User: The target is a DUF5063 domain-containing protein from a Bacteroidales bacterium.

Target sequence: MDTEIIVDSQNTKDLLLVSNQYCTFIEKIHLFEQSDALDYLLKIIPLLYIKGTLIPRFEVDDDAAYERFVTEESYEIIYLQIKDKFEKINYFEAYDMLNLQNLTFDLAELITDIYQDIKDFILLYQKNTFSAQENALLACRRNFYERWGKHITFLMPYLHQILYPNQIGMAQDLFD

Starting minibinder: SALEKIKKAKEKLKSAKSSEEAWEIMQELLAIVFNDDPSDEEFKLVFKLFSYGLDFLLSSDGFFIERR

Here is the predicted structure of the unmutated complex.
């Protein structure tokens, strides 16, 4: 498929829509109660993941238009807002079956890393040159496999556990 | 105004019959966020409508059923 068709495709437009909804929510997360934020994230994050899987393989001739936009200062502001929103549920442990070890995760870091990768994608794409747009989409796809997609796979079990505690409610019912 | 556009989008979303309609309305809501500089209270309204739209899209009727 021609790269010009890919960067203007409906799949790319849908990815941008979901990406923009995620980033605008994260930037304004202080406006919402913790439970409302968790409920939204449980829905938007899997949708973002699905859109990541739909980015086709393609190559660019020249990566000269690639650049980053979210600064360390902007990252820190977002990170602290999320950490404040989640307070005592910010840190959690999960078993990494691929490396056979327990890891400690920082919820705010996972969410802000996704924000950084996705915001950089949006901002580069918005430069509205073909070279910038193809580099934005290529980087978004690469980062999906290497970073923000993987971060989602650690997020989702934890978000589910917080919102739906007592997944073994059948066992609880046996003791009642 | 942002509020008038939000109220129109709310009515459209409540009567939406398909995932495609809901998706288009959510695009309209996002455009309000970027183009109409909503107040914090107006943004909260937009976000509630986003949440409603996501519920519609992810339900069996909205997300998985596109027959006829």
């Amino acid at each position: 498929m021609d790269t010009e068709i890919i960067v203007d495709s409906q799949n790319t437009k849908d990815l941008l829509l979901v990406s923009n909804q995620y980033c605008t929510f994260i930037e304004k997360i202080h406006l919402f109660e913790q439970s409302d934020a968790l409920d939204y994230l449980l829905k938007i994050i899997p949708l973002l993941y699905i859109k990541g899987t739909l980015i086709p393989r393609f190559e660019v001739d020249d990566d000269a238009a690639y650049e980053r936009f979210v600064t360390e200062e902007s990252y820190e502001i977002i990170y602290l807002q999320i950490k404040d929103k989640f307070e005592k549920i910010n840190y959690f442990e999960a078993y990494d079956m691929l490396n056979l070890q327990n890891l400690t995760f920082d919820l705010a870091e996972l969410i802000t890393d996704i924000y950084q990768d996705i915001k950089d994608f949006i901002l580069l794409y918005q430069k509205n040159t073909f070279s910038a747009q193809e580099n934005a989409l290529l980087a978004c796809r690469r980062n999906f496999y290497e970073r923000w997609g993987k971060h989602i796979t650690f997020l989702m079990p934890y978000l589910h556990q917080i919102l739906y505690p007592n997944q073994i409610g059948m066992a609880q019912d046996l003791f009642d | 105004s942002a509020l008038e556009k939000i109220k129109k989008a709310k009515e459209k979303l409540k009567s939406a019959k398909s995932s495609e309609e809901a998706w288009e309305i959510m695009q309209e809501l996002l455009a309000i966020v970027f183009n109409d500089d909503p107040s914090d209270e107006e943004f909260k309204l937009v976000f509630k409508l986003f949440s409603y739209g996501l519920d519609f899209l992810l339900s069996s009727d909205g997300f998985f059923i596109e027959r006829r």

All structures here are computer models, and the effects on binding are predicted from them rather than measured.

The first variant is D40→I, in the binder's third helix, where the aspartate rests against target L31. What happens?

Advisor: It is predicted to bind worse, so the starting design remains the incumbent. The variant cannot be placed reliably on the target, which leaves no contacts to explain why a hydrophobic side chain does poorly beside a leucine.

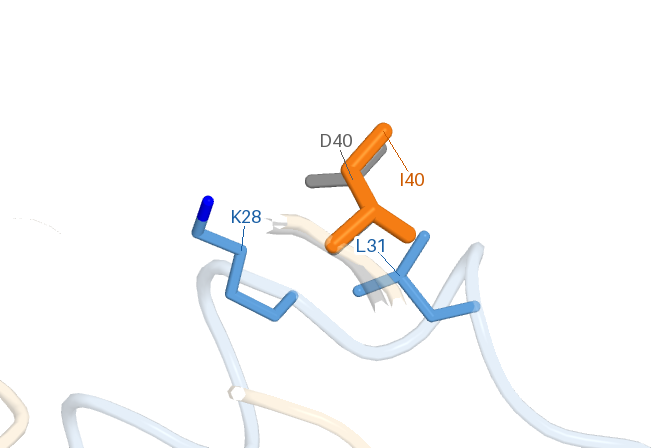
D40→I is shown near target K28 and L31, with the variant laid onto the earlier pose, the old side chain gray, the new one orange and target residues blue. Only one of the repeated predictions is pictured each time, with dashes for its possible hydrogen bonds; only those that persist from model to model count as bonds in the text.

User: In the same helix, binder F43 lies against target K28, L31 and F32. What about F43→Y?

Advisor: Predicted binding is about the same, and the swap is not kept. Tyrosine retains target K28 and L31 while trading F32 for T24. The patch seems to accept a hydroxyl without rewarding it.

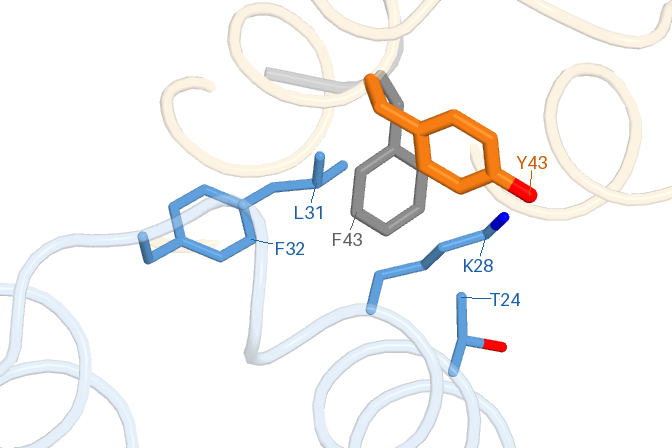
F43→Y is shown with target T24, K28, L31 and F32.

User: Binder F50, also in helix 3, touches target Q21. How does F50→Y fare?

Advisor: The calculation favors neither ring, so phenylalanine stays. Tyrosine meets the same glutamine, and no hydrogen bond appears for its hydroxyl, which may be why it adds nothing.

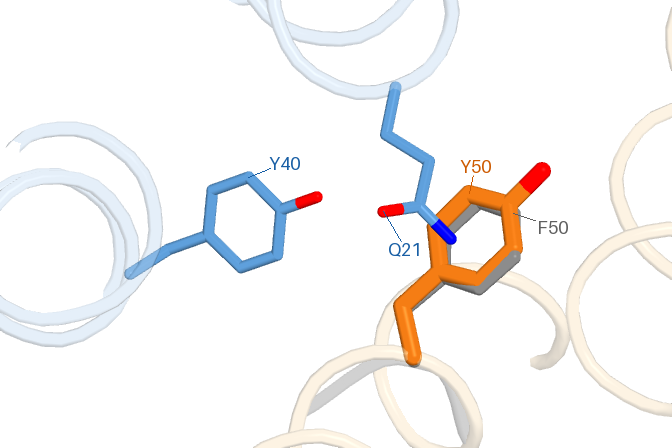
F50→Y is shown with target Q21 and Y40.

User: Further along that helix, binder D55 forms a salt bridge with target K43. What does D55→E do?

Advisor: The predicted effect is neutral, and the incumbent stands. Glutamate preserves the salt bridge and also leans against the lysine, so either length of acidic side chain apparently reaches this partner.

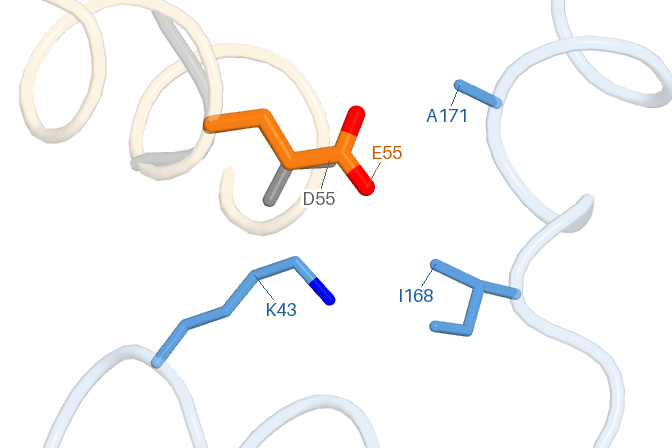
D55→E is shown with target K43, I168 and A171, with the old binder laid onto the new pose.

User: What about F43→S + L54→V? In helix 3, binder F43 covers target K28, L31 and F32, while binder L54 meets target Y40, K43 and I44.

Advisor: The pair is computed to be unfavorable and is dropped. No dependable binding arrangement emerges. Both swaps remove nonpolar surface from the same helix face, a plausible cause, but this variant alone cannot divide the blame.

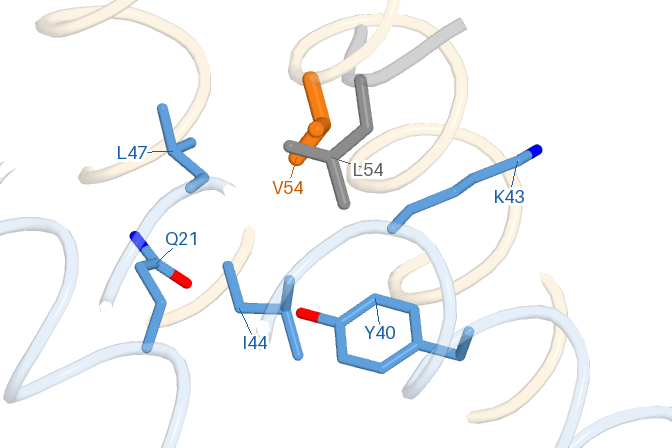
L54→V is shown with target Q21, Y40, K43, I44 and L47.

User: Binder S51, in helix 3, only grazes target Y40. How does S51→A compare?

Advisor: It is predicted to bind about as well, and serine stays. Alanine makes the same marginal contact, suggesting that the serine hydroxyl contributes little in this design.

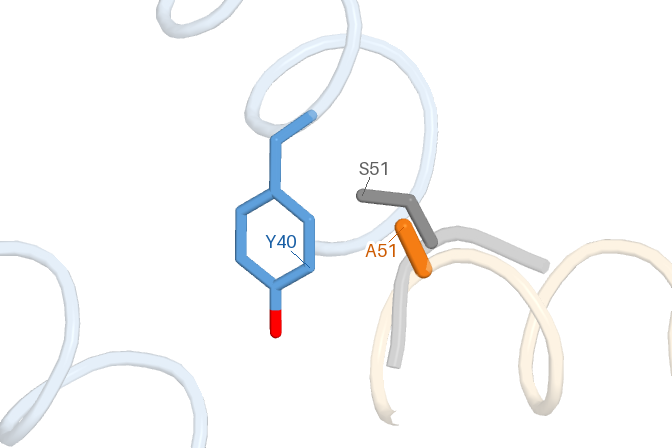
S51→A is shown with target Y40.

User: D55→W replaces the binder aspartate that pairs with target K43. What is the result?

Advisor: Predicted binding hardly moves, so the swap is set aside. Tryptophan lies against the lysine without a salt bridge. Binder K44 gains target F32 and binder L54 gains target L47, while binder W23 loses its packing against target D14. The new packing may offset the losses, or the salt bridge may be worth little.

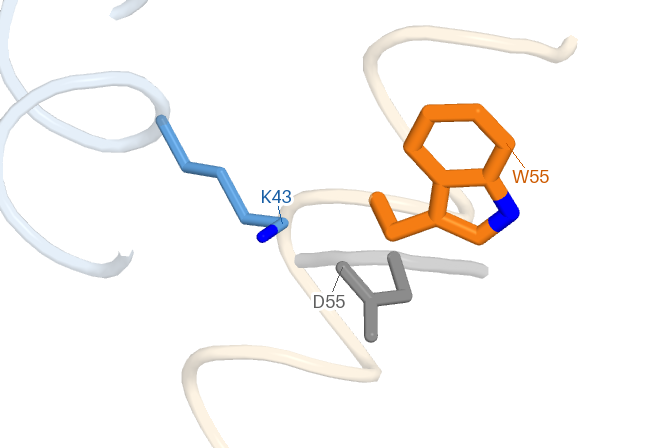
D55→W is shown with target K43.

User: Binder M26, in helix 2, brushes target L17 and Q21, and binder F47, in helix 3, sits against target F25, F32 and Y40. What does M26→D + F47→L do?

Advisor: This variant is disfavored by the calculation, and the incumbent holds. Its placement is too uncertain for contacts to be read. Leucine may fill the aromatic patch less well, and aspartate may be costly to bury or may weaken its helix, but the effects are not separated.

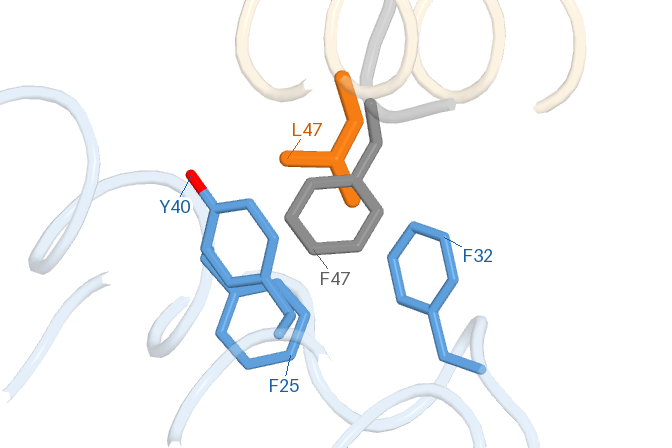
F47→L is shown with target F25, F32 and Y40.

User: And M26→G alone, removing the side chain that skims target L17 and Q21?

Advisor: There is no clear predicted change, and methionine stays. Glycine remains at the fringe of both target residues, so the methionine side chain looks dispensable here. That does not settle the previous pair, because adding a charge differs from removing a side chain.

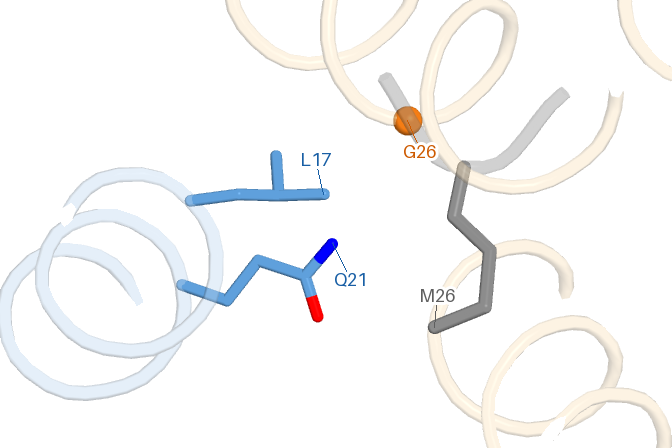
M26→G is shown with target L17 and Q21.

User: What about L54→V by itself, where the binder's leucine contacts target Y40, K43 and I44?

Advisor: The calculation puts it level with the incumbent, which is retained. Valine touches target K43 and L47, and binder R67 gains a salt bridge with target D14. Since valine is tolerated alone, the loss with F43→S + L54→V probably comes from the serine or from the combination.

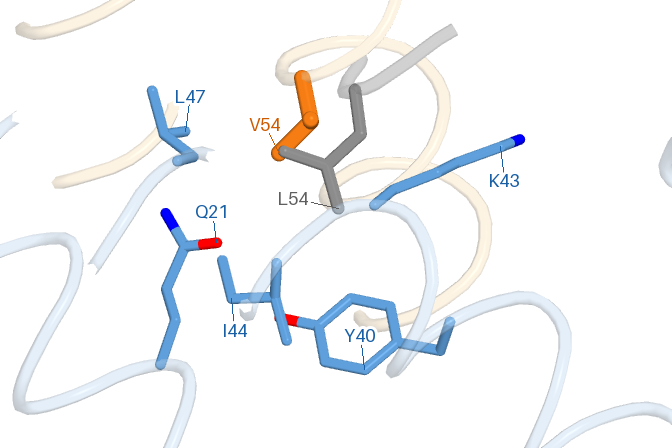
L54→V is shown with target Q21, Y40, K43, I44 and L47.

User: Binder L30, in helix 2, rests on target L17, N20 and Q21, and binder L54 on target Y40, K43 and I44. How does L30→M + L54→I fare?

Advisor: It is predicted to bind better and becomes the incumbent. Methionine keeps the same partners, while isoleucine meets target K43 and L47. Binder K44 also gains target F32, and binder F50 gains target L17. A flexible methionine and a differently branched isoleucine may help the two helices settle onto the target, though neither swap can be credited alone.

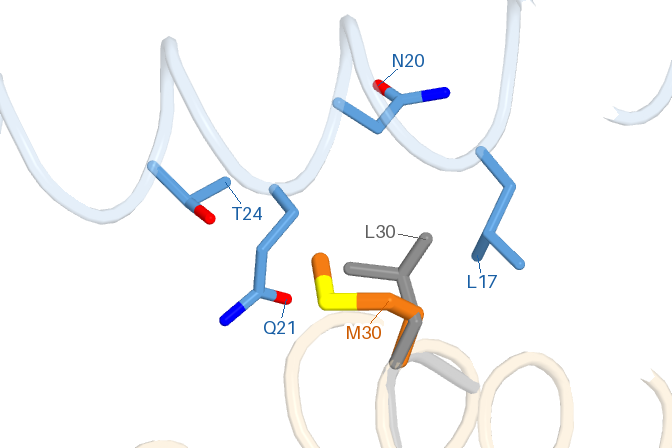
L30→M is shown with target L17, N20, Q21 and T24.

User: In this incumbent, binder M26 has only a glancing contact with target L17. What does M26→Q do?

Advisor: The predicted effect is negative, so methionine remains. Glutamine just reaches target L17 and Q21, and binder F50 loses target L17. Glycine is tolerated in the earlier background, so the cost may lie in introducing a polar group rather than in losing methionine. The aspartate-containing pair fits that reading.

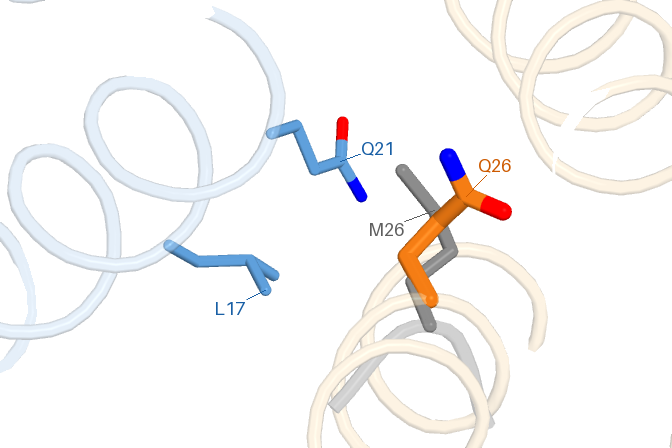
M26→Q is shown with target L17 and Q21.

User: Binder F43 now touches target T24, K28, L31 and F32. What happens with F43→I?

Advisor: The swap is predicted to stabilize the complex and is carried forward. Isoleucine touches only target K28 and L31, while binder F50 shifts from target L17 to Y40. The contacts do not readily explain the gain. Perhaps a compact hydrophobe seats the helix better than either aromatic ring, while serine is too small or polar.

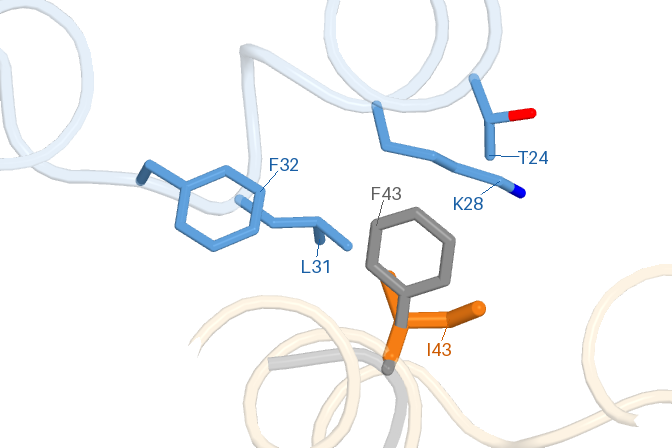
F43→I is shown with target T24, K28, L31 and F32.

User: Binder L58, in helix 3, touches target K43 in the starting design but has no consistent partner in the incumbent. What about L58→Y?

Advisor: This variant is predicted to bind far better and takes over as the incumbent. Tyrosine hydrogen-bonds to the target backbone at K43 and L47, and binder W23 gains packing against target L47. The long, rigid ring probably delivers its hydroxyl to main-chain groups with which leucine cannot bond.

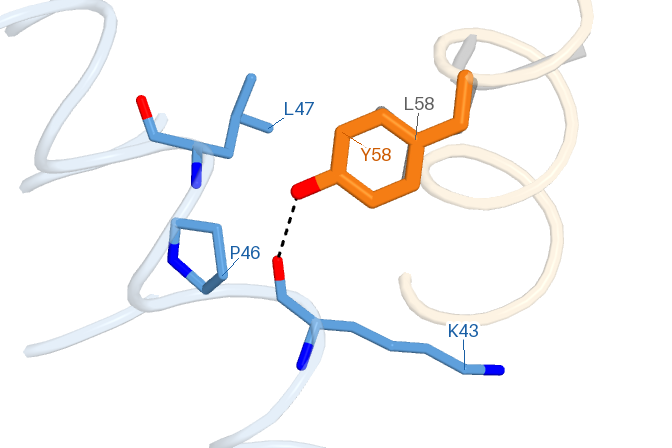
L58→Y is shown with target K43, P46 and L47.

User: Binder R68, in the terminal loop, makes no lasting contact with the target. How does R68→S compare?

Advisor: The computed effect is negligible, and arginine stays. Serine finds no regular partner either, as might be expected outside the interface.

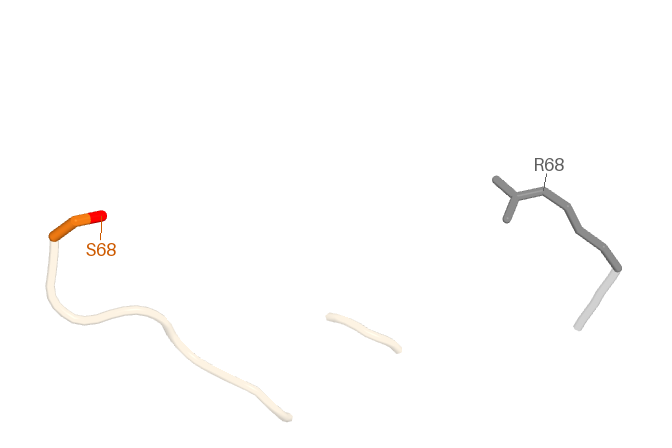
R68→S is shown with the old binder laid onto the new pose and no target residue near enough to draw.

User: Binder K44, in helix 3, lies along target L31 and F32. What does K44→I do?

Advisor: It is neither favored nor disfavored by the calculation, so lysine is retained. Isoleucine touches the same residues, suggesting that the lysine's hydrocarbon stem already supplies the useful nonpolar surface.

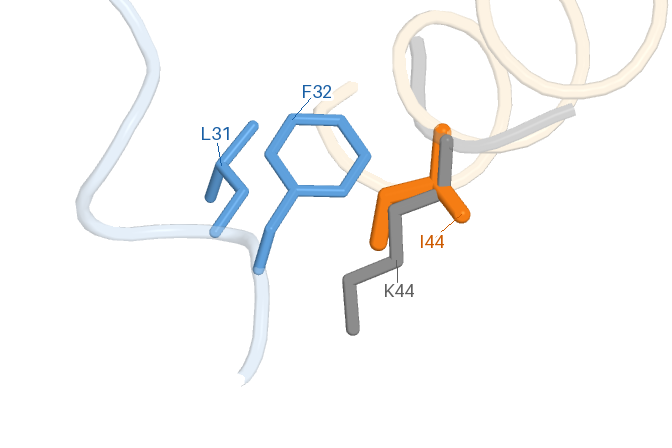
K44→I is shown with target L31 and F32.

User: Binder S51 now sits against target Y40 and hydrogen-bonds to target K43, while binder Y58 bonds to the target backbone at K43 and L47. What about S51→D + Y58→W?

Advisor: The pair is predicted to destabilize the complex greatly and is discarded. Aspartate forms a salt bridge with target K43 but lies near the like charge of target D39. Tryptophan touches target L47 and I50 without the backbone hydrogen bonds. Binder W23 also loses target L47, and binder I54 loses target I44. Both repulsion and the missing bonds could contribute, in unknown shares.

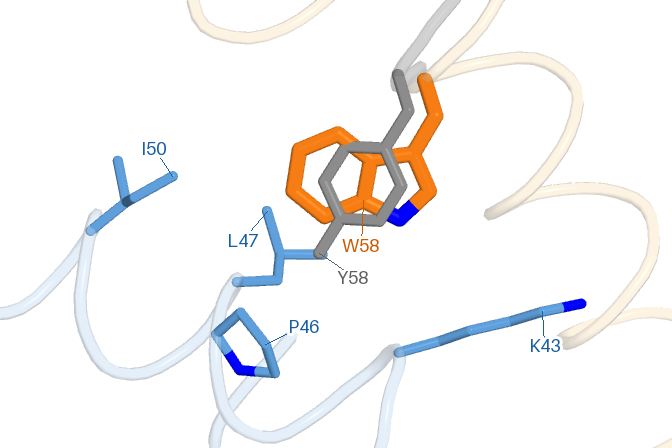
Y58→W is shown with target K43, P46, L47 and I50.

User: Binder A9, in helix 1, has no regular target partner. How does A9→L fare?

Advisor: Predicted binding is essentially unchanged, and alanine stays. Leucine does not engage the target consistently either, which likely explains the result. Binder M30 loses its contact with target T24 at no evident cost.

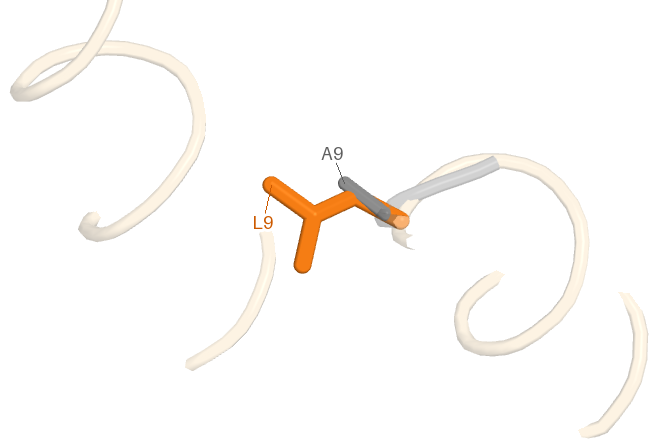
A9→L is shown with no target residue near enough to draw.

User: Which design is best overall, and what does this target want from a binder?

Advisor: The best carries L30→M + F43→I + L54→I + L58→Y. It is predicted to bind far better than the start, with a confidently modelled interface.

Final sequence: SALEKIKKAKEKLKSAKSSEEAWEIMQELMAIVFNDDPSDEEIKLVFKLFSYGIDFLYSSDGFFIERR

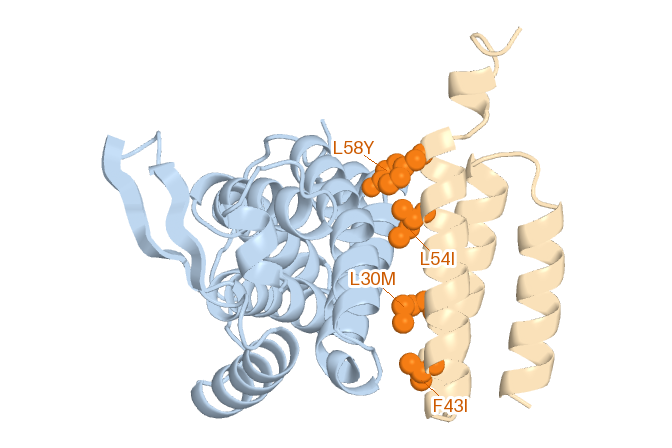
The whole final complex is shown with the target pale blue, the binder pale orange and side chains that differ from the start as orange spheres.

The predictions favor a largely hydrophobic face across two helices. On binder helix 2, W23 covers target D14, L17, V18, L47 and K51, and M30 spans target L17, N20, Q21 and T24. On binder helix 3, F47 meets target T24, F25, F32 and Y40, F50 meets target Q21 and Y40, and I54 meets target Y40, K43 and I44. Binder M30 and I54 are supported only as a pair. The case for binder W23 and F47 rests mainly on contacts, since the former is never varied and the latter never alone.

The clearest single preferences in the binder are a compact, branched hydrophobe at 43, against target L31, and above all tyrosine at 58, bonding to the target backbone. Binder positions 44 and 55 look more permissive.

The calculations argue against isoleucine at binder 40 and glutamine at binder 26. On the weaker evidence of paired swaps, they also discourage giving the binder serine at 43, leucine at 47, tryptophan at 58, or aspartate at either 26 or 51, the latter lying close to target D39.